# Tuning a minibinder for a *Chironomus riparius* lipid-recognition protein

The starting design was a 65-residue minibinder that laid a helix and a short strand against its target, the MD-2-related lipid-recognition domain-containing protein of *Chironomus riparius*. Every structure here was modeled, and every binding outcome was predicted rather than measured.

Target sequence: MKTISCDMYKPSFTKVVSNSFCEINQITVDGCDPNKTWCYIPRGTNATIKVEFVPHFCSRHVSMDMHVQLGSNKFNISKHIDNEACKFMTCPVESFIKNEYKYTDTISRNLPKGMYLALFVMREDINPKCCFGIKVGIN

Starting binder: MSAKEKVRKLIKEGKNPPSIAIMLVRLSLSTESKSFETADEAIEFAAKAENFDEIVEKVIKEVNQ

Backbone model:
């Protein structure tokens, strides 16, 4: 199977993002209108993302990485989230069985205001399997 | 240790490193497109700016407000 590139998909928090190891059915963020392109989140508040997907792979354990892009700069912030994806979805991952990833974290009061692309990469060990992103306006 | 004492030790230990890193890079006003794997990389990138001392002071002020 080909390695999936996560850098090339066009994220929308309401749009399904497909790749060869996952079918992304829906992405929602609590308190955000699914019909809007941008999800605006006040600093110092909690944000909850929910991703419904169908894996095209089997795995006992998966990890979640996170990157944010602001302007032309991209920051790997994976060290600052809980990477144990199995806490936030059903594991083992079963091929062609619908699953849901649900993650909540607090948006730092020190995060600079701006328009971010938040990118999540689900991986099995070092191999990326699923990628999805949302457009987030931080106030 | 330096790079302004690793930005005053991530602004007295317990501040959000990604927010600090993003502030530093943004304030450096570089037009360079860059990807950062760690906060240390972002700190070293911002440290190339001639006004880095000024940038660090701005970040400290912002975080403490």
């Amino acid at each position: 199977m080909k390695t999936i590139s996560c850098d090339m998909y066009k994220p929308s928090f309401t749009k399904v993002v497909s790749n060869s190891f996952c079918e992304i059915n829906q992405i929602t963020v609590d308190g955000c209108d699914p019909n809007k392109t941008w999800c605006y989140i006040p600093r110092g508040t909690n944000a909850t993302i929910k991703v419904e997907f169908v894996p095209h792979f089997c795995s006992r354990h998966v990890s979640m990485d996170m990157h944010v892009q602001l302007g032309s700069n991209k920051f790997n912030i994976s060290k600052h989230i809980d990477n144990e994806a199995c806490k936030f979805m059903t594991c083992p991952v079963e091929s062609f069985i619908k699953n849901e990833y649900k993650y909540t974290d607090t948006i730092s009061r020190n995060l600079p205001k701006g328009m971010y692309l938040a990118l999540f990469v689900m991986r099995e060990d070092i191999n990326p399997k699923c990628c999805f992103g949302i457009k987030v306006g931080i106030n | 240790m330096s790079a302004k004492e690793k930005v005053r030790k991530l602004i007295k230990e317990g501040k959000n490193p990604p927010s600090i890193a993003i502030m530093l890079v943004r304030l450096s006003l570089s037009t360079e497109s860059k990807s950062f794997e760690t906060a240390d990389e972002a700190i070293e990138f911002a440290a190339k700016a001639e006004n880095f001392d000024e940038i660090v002071e701005k970040v400290i002020k912002e975080v403490n407000q």

The binder's strand paired with a target strand, K34 and F36 making backbone hydrogen bonds along the target's N73 to N76. Binder residues I22, V25 and F36 gathered around target F75. On the binder's second helix, P17 and P18 leaned on target H80, while S19 and M23 met the target loop spanning S108 to P112.

Each variant was built on and compared with the best design so far, called the reference. All swaps were in the binder.

## A21M/K34Q/F36E

A21M/K34Q/F36E sharply reduced predicted binding, leaving no reliable pose. Helix residue A21 had only grazed target F75, whereas K34 and F36 had paired with the target strand. Putting a charge beside the F75 ring was a plausible cost, though the swaps were not separated.

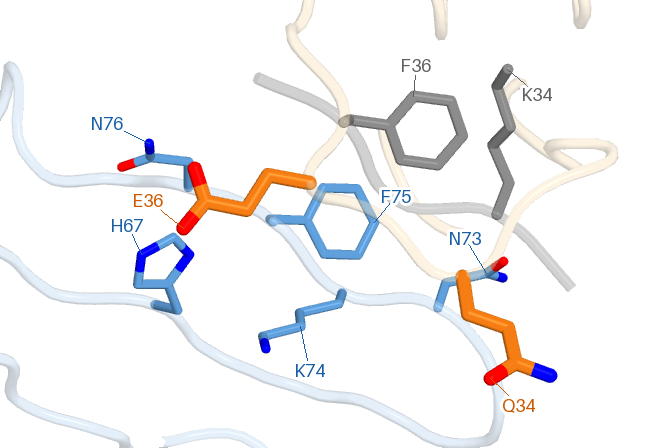
F36E and K34Q on the reference's pose near target N73 to N76, with old side chains gray, new ones orange and target residues blue. Here and below, any dashes link polar atoms that lie close in one sampled model; the text goes by what most predictions agree on, which may be fewer bonds.

## S19Y

With S19Y, in the second helix, predicted binding was greatly reduced. Serine had hydrogen-bonded to target S108 and the L111 backbone. Tyrosine packed against that loop and bonded to target H80 instead, while binder N16 and P17 lost their contacts. The ring was probably too bulky for a spot suited to a small hydroxyl group.

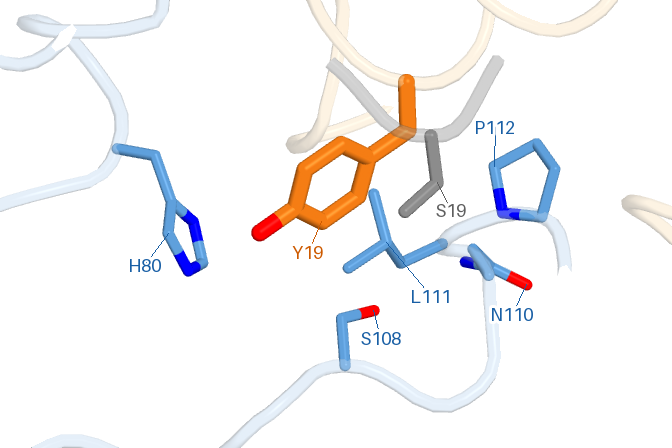
S19Y among target H80, S108, N110, L111 and P112.

## E37L

E37L, just past the binder's strand, reduced predicted binding severely. Glutamate had hydrogen-bonded to target N76, and the variant could not be placed with confidence. Leucine's side chain cannot make that bond, suggesting that the polar contact mattered.

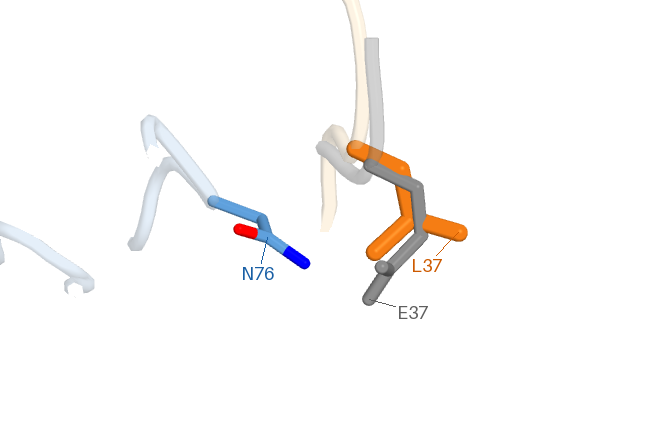
E37L on the reference's pose beside target N76.

## I22Y/S35D

Predicted binding was much reduced by I22Y/S35D. From the helix, I22 had packed against target F75 and P112, while strand residue S35 had brushed target K74. Tyrosine may have been too large or polar for that hydrophobic patch, but the model was too uncertain to tell.

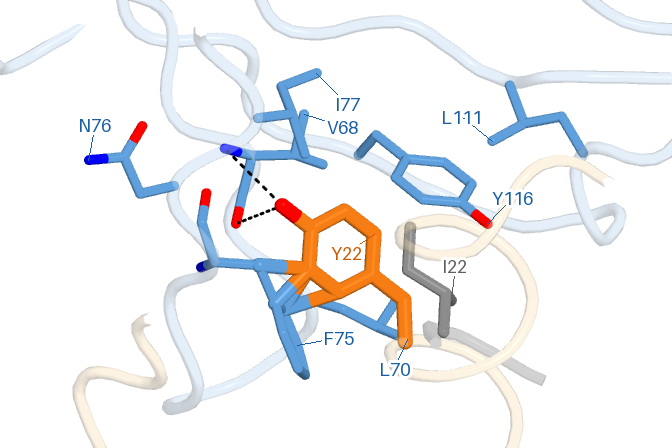
I22Y with target V68, L70, F75, I77, L111 and Y116.

## F36S

On its own, F36S reduced predicted binding drastically, and no dependable arrangement emerged. Phenylalanine had rested on target N73 and F75. Serine could in principle make the same backbone bonds, so the missing ring was the likely problem.

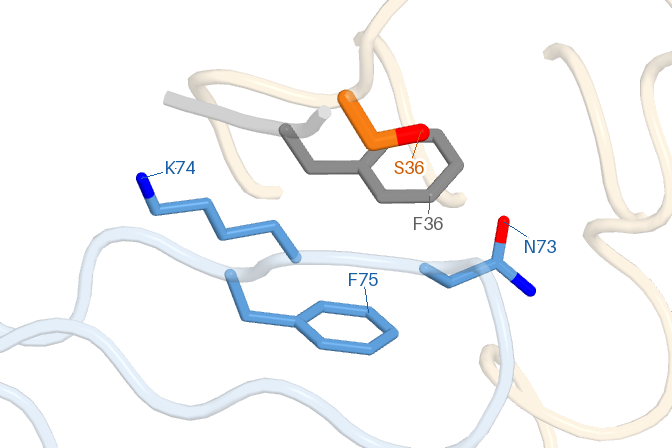
F36S on the reference's pose near target N73, K74 and F75.

## K34N/T38S

K34N/T38S improved predicted binding and became the reference. On the strand, N34 kept lysine's backbone bonds, added another to target S72, and used its side chain to bond to target N73. Loop residue S38 only skimmed target N76 and K79.

Elsewhere, the binder's E32 backbone bonded to target S72, binder A42 met target F75, and binder N16 went from packing on target S108 to hydrogen-bonding with it. Asparagine's short amide seemed well suited to this polar strand edge, although T38S may have contributed.

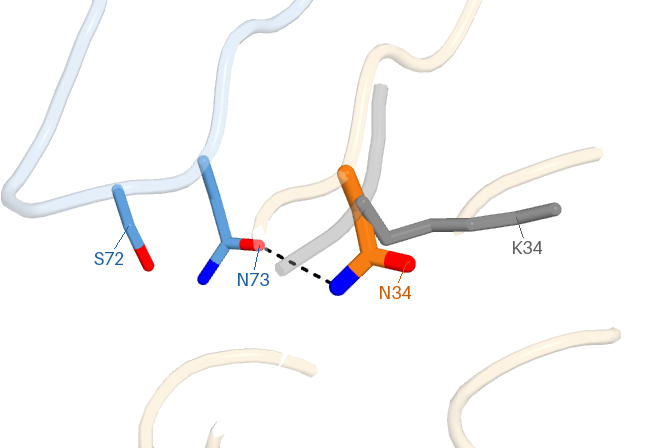
K34N beside target S72 and N73.

## F36L

The strand swap F36L left predicted binding far lower, with no trustworthy pose. Leucine is hydrophobic, yet it apparently could not replace phenylalanine against target N73 and F75. Together with F36S, this pointed to a need for the broad, flat ring.

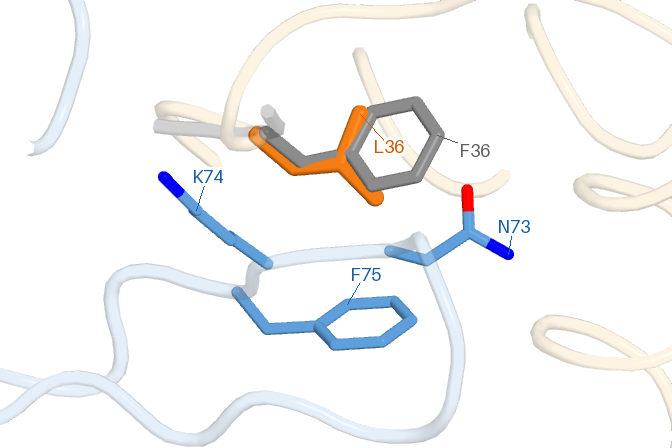
F36L on the reference's pose near target N73, K74 and F75.

## A21Q/V63I

A large reduction in predicted binding followed A21Q/V63I, and the binder's placement became uncertain. A21 had sat at the edge of target F75, and V63, in the fourth helix, had touched target N110. As with methionine earlier, a longer side chain at binder position 21 may have crowded the interface, but neither was tried alone.

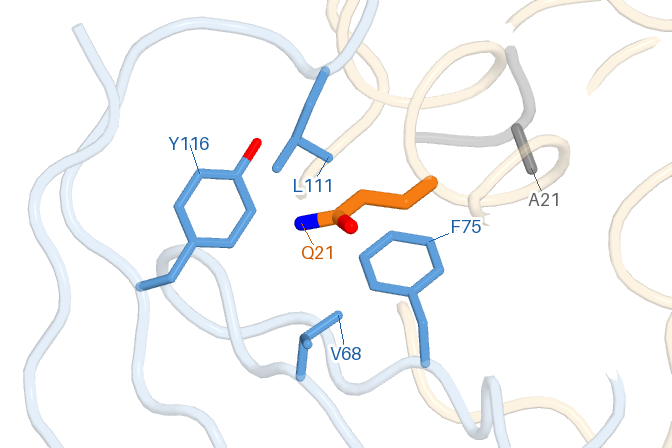
A21Q on the reference's pose near target V68, F75, L111 and Y116.

## N16D

N16D, in the loop before the second helix, improved predicted binding and was carried forward. Aspartate kept the hydrogen bond to target S108, and binder S19 regained the bond to S108 seen in the starting design. Aspartate often stabilizes the beginning of a helix, which may have steadied this corner.

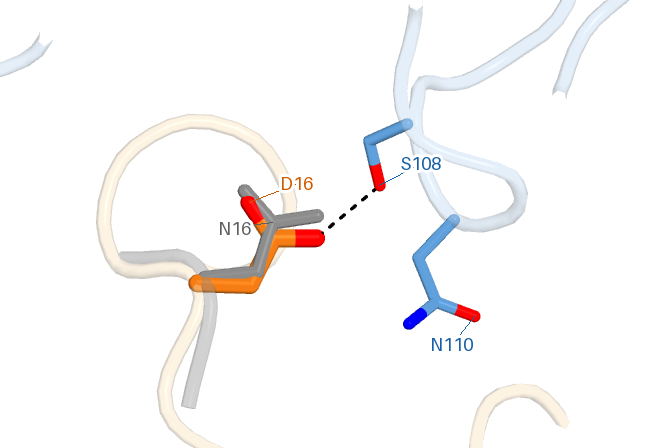
N16D beside target S108 and N110.

## P18N/N34S/A42Y

P18N/N34S/A42Y reduced predicted binding steeply and gave no convincing complex. P18 had packed on target I77 and H80, N34 had bonded along target S72 to K74, and A42 had reached target F75 from the third helix. Losing the rigid proline, losing the amide or adding a bulky ring could each have been responsible.

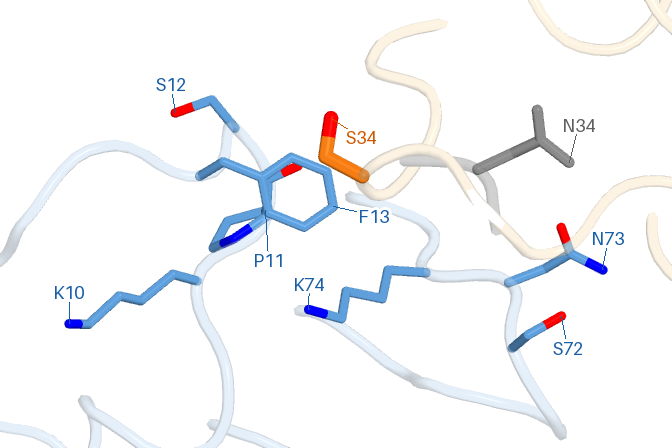
N34S on the reference's pose near target K10 to F13 and S72 to K74.

## E32N/S35A

For E32N/S35A, predicted binding was heavily reduced and the pose unresolved. Loop residue E32 had bonded to target S72 through its backbone, and S35 had only lightly touched target F13 and K74. Those contacts did not explain so large a drop.

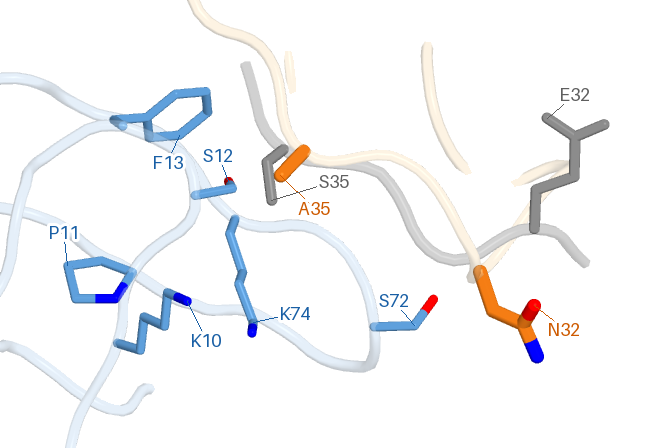
S35A and E32N with target S12, F13, S72 and K74.

## R26Q/E37L/A42Q

Combining R26Q/E37L/A42Q greatly reduced predicted binding, with no reliable fit. R26 had bonded to the backbone of target K113, E37 had bonded to target N76, and A42 had packed on target F75. E37L had already been damaging alone, so little could be learned about its companions.

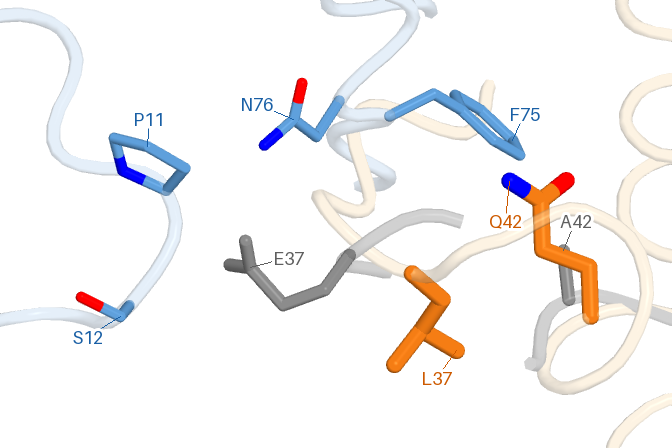
E37L and A42Q on the reference's pose near target P11, S12, F75 and N76.

## I22F/E37D

I22F/E37D reduced predicted binding. F22 kept isoleucine's contacts with target F75 and P112 and also reached target V68, I77, L111 and Y116. However, D37 scarcely reached target N76, and binder S19 lost its bond to target S108. The extra packing apparently did not repay the lost hydrogen bonds, with aspartate probably too short to stand in for glutamate.

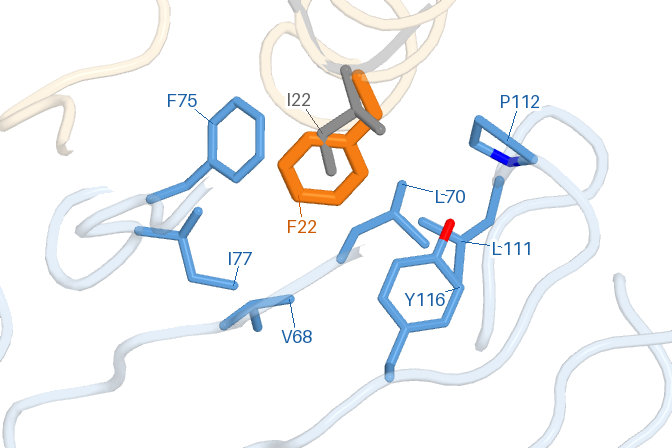
I22F among target V68, F75, I77, L111, P112 and Y116.

## K15F/R26E/S35T

Predicted binding was improved by K15F/R26E/S35T, which became the reference. Loop residue F15 grazed target N110, where lysine had made no lasting contact. On the helix, E26 exchanged arginine's bond to the target K113 backbone for packing on target L70. T35 settled against target S12 and K74.

Threonine favors strands, and shedding positive charge may have suited a target surface bearing K74 and K113. No swap could be credited individually.

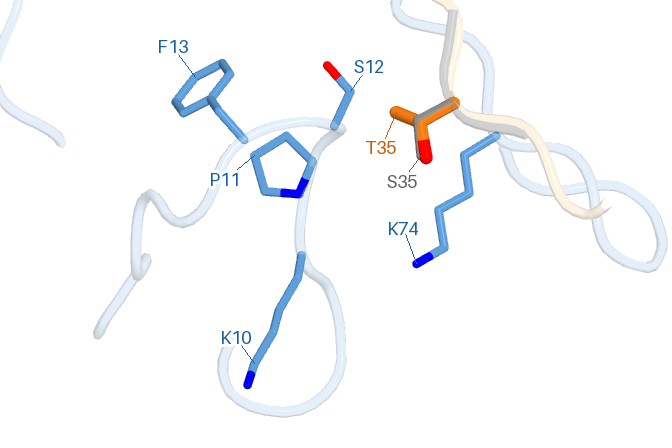
S35T near target K10 to F13 and K74.

## V25R/F36L

V25R/F36L strongly reduced predicted binding, and the model found no clear placement. Both original residues had packed on target F75. Arginine brought a charge to that hydrophobic cluster, but F36L alone had already caused a large loss.

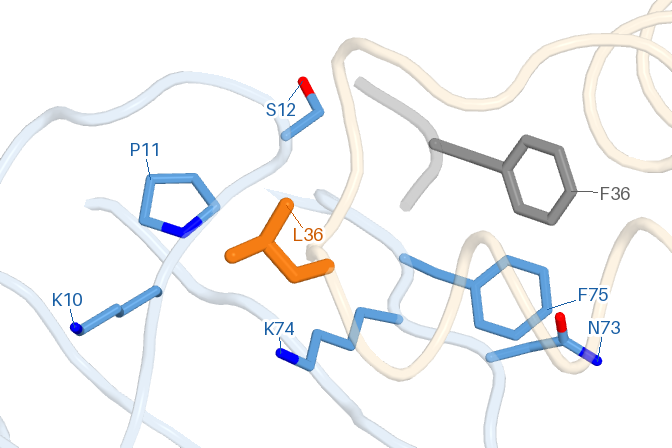
F36L on the reference's pose near target K10 to S12 and N73 to F75.

## F36I/E37I

With F36I/E37I, predicted binding was reduced by a wide margin and no credible pose remained. The swaps removed both the ring that lay on target F75 and the carboxylate that bonded to target N76. Earlier single swaps suggested that either loss could have sufficed.

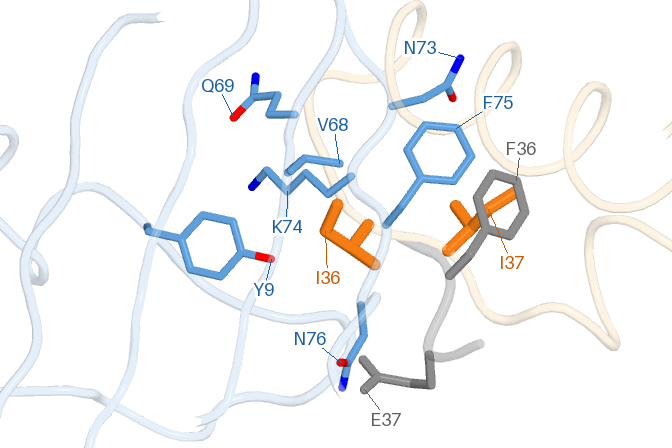
F36I and E37I on the reference's pose near target V68 and N73 to N76.

## The resulting design

The best design overall carried K15F/N16D/R26E/K34N/S35T/T38S. Its predicted binding was greatly improved over the start, and its interface was modeled with confidence.

Final binder: MSAKEKVRKLIKEGFDPPSIAIMLVELSLSTESNTFESADEAIEFAAKAENFDEIVEKVIKEVNQ

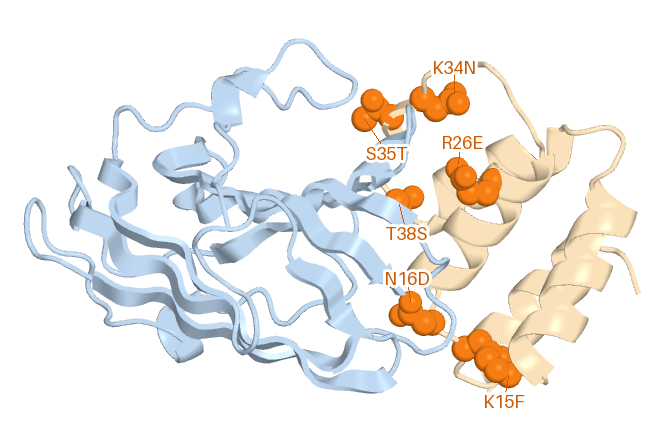
The whole final complex, with the target pale blue, the binder pale orange and side chains that differ from the start as orange spheres.

## What this target wants from a binder

The predictions favored a binder strand paired along target S72 to N76, with a hydrophobic cluster around target F75. Binder position 36 did best with phenylalanine, supported by I22, V25 and a small A42. Position 37 did best with glutamate, long and polar enough to bond to target N76. Asparagine at 34 and threonine at 35 added contacts along the strand, though each arrived with other swaps.

Near target S108, the models preferred small hydrogen-bonding groups, namely the binder's D16 and S19. They argued against bulk at binder position 19, losing the ring at 36 and a hydrophobic side chain at 37. Larger residues at 21, 22, 25 and 42 also fared poorly, but only in combinations, so that warning is less certain.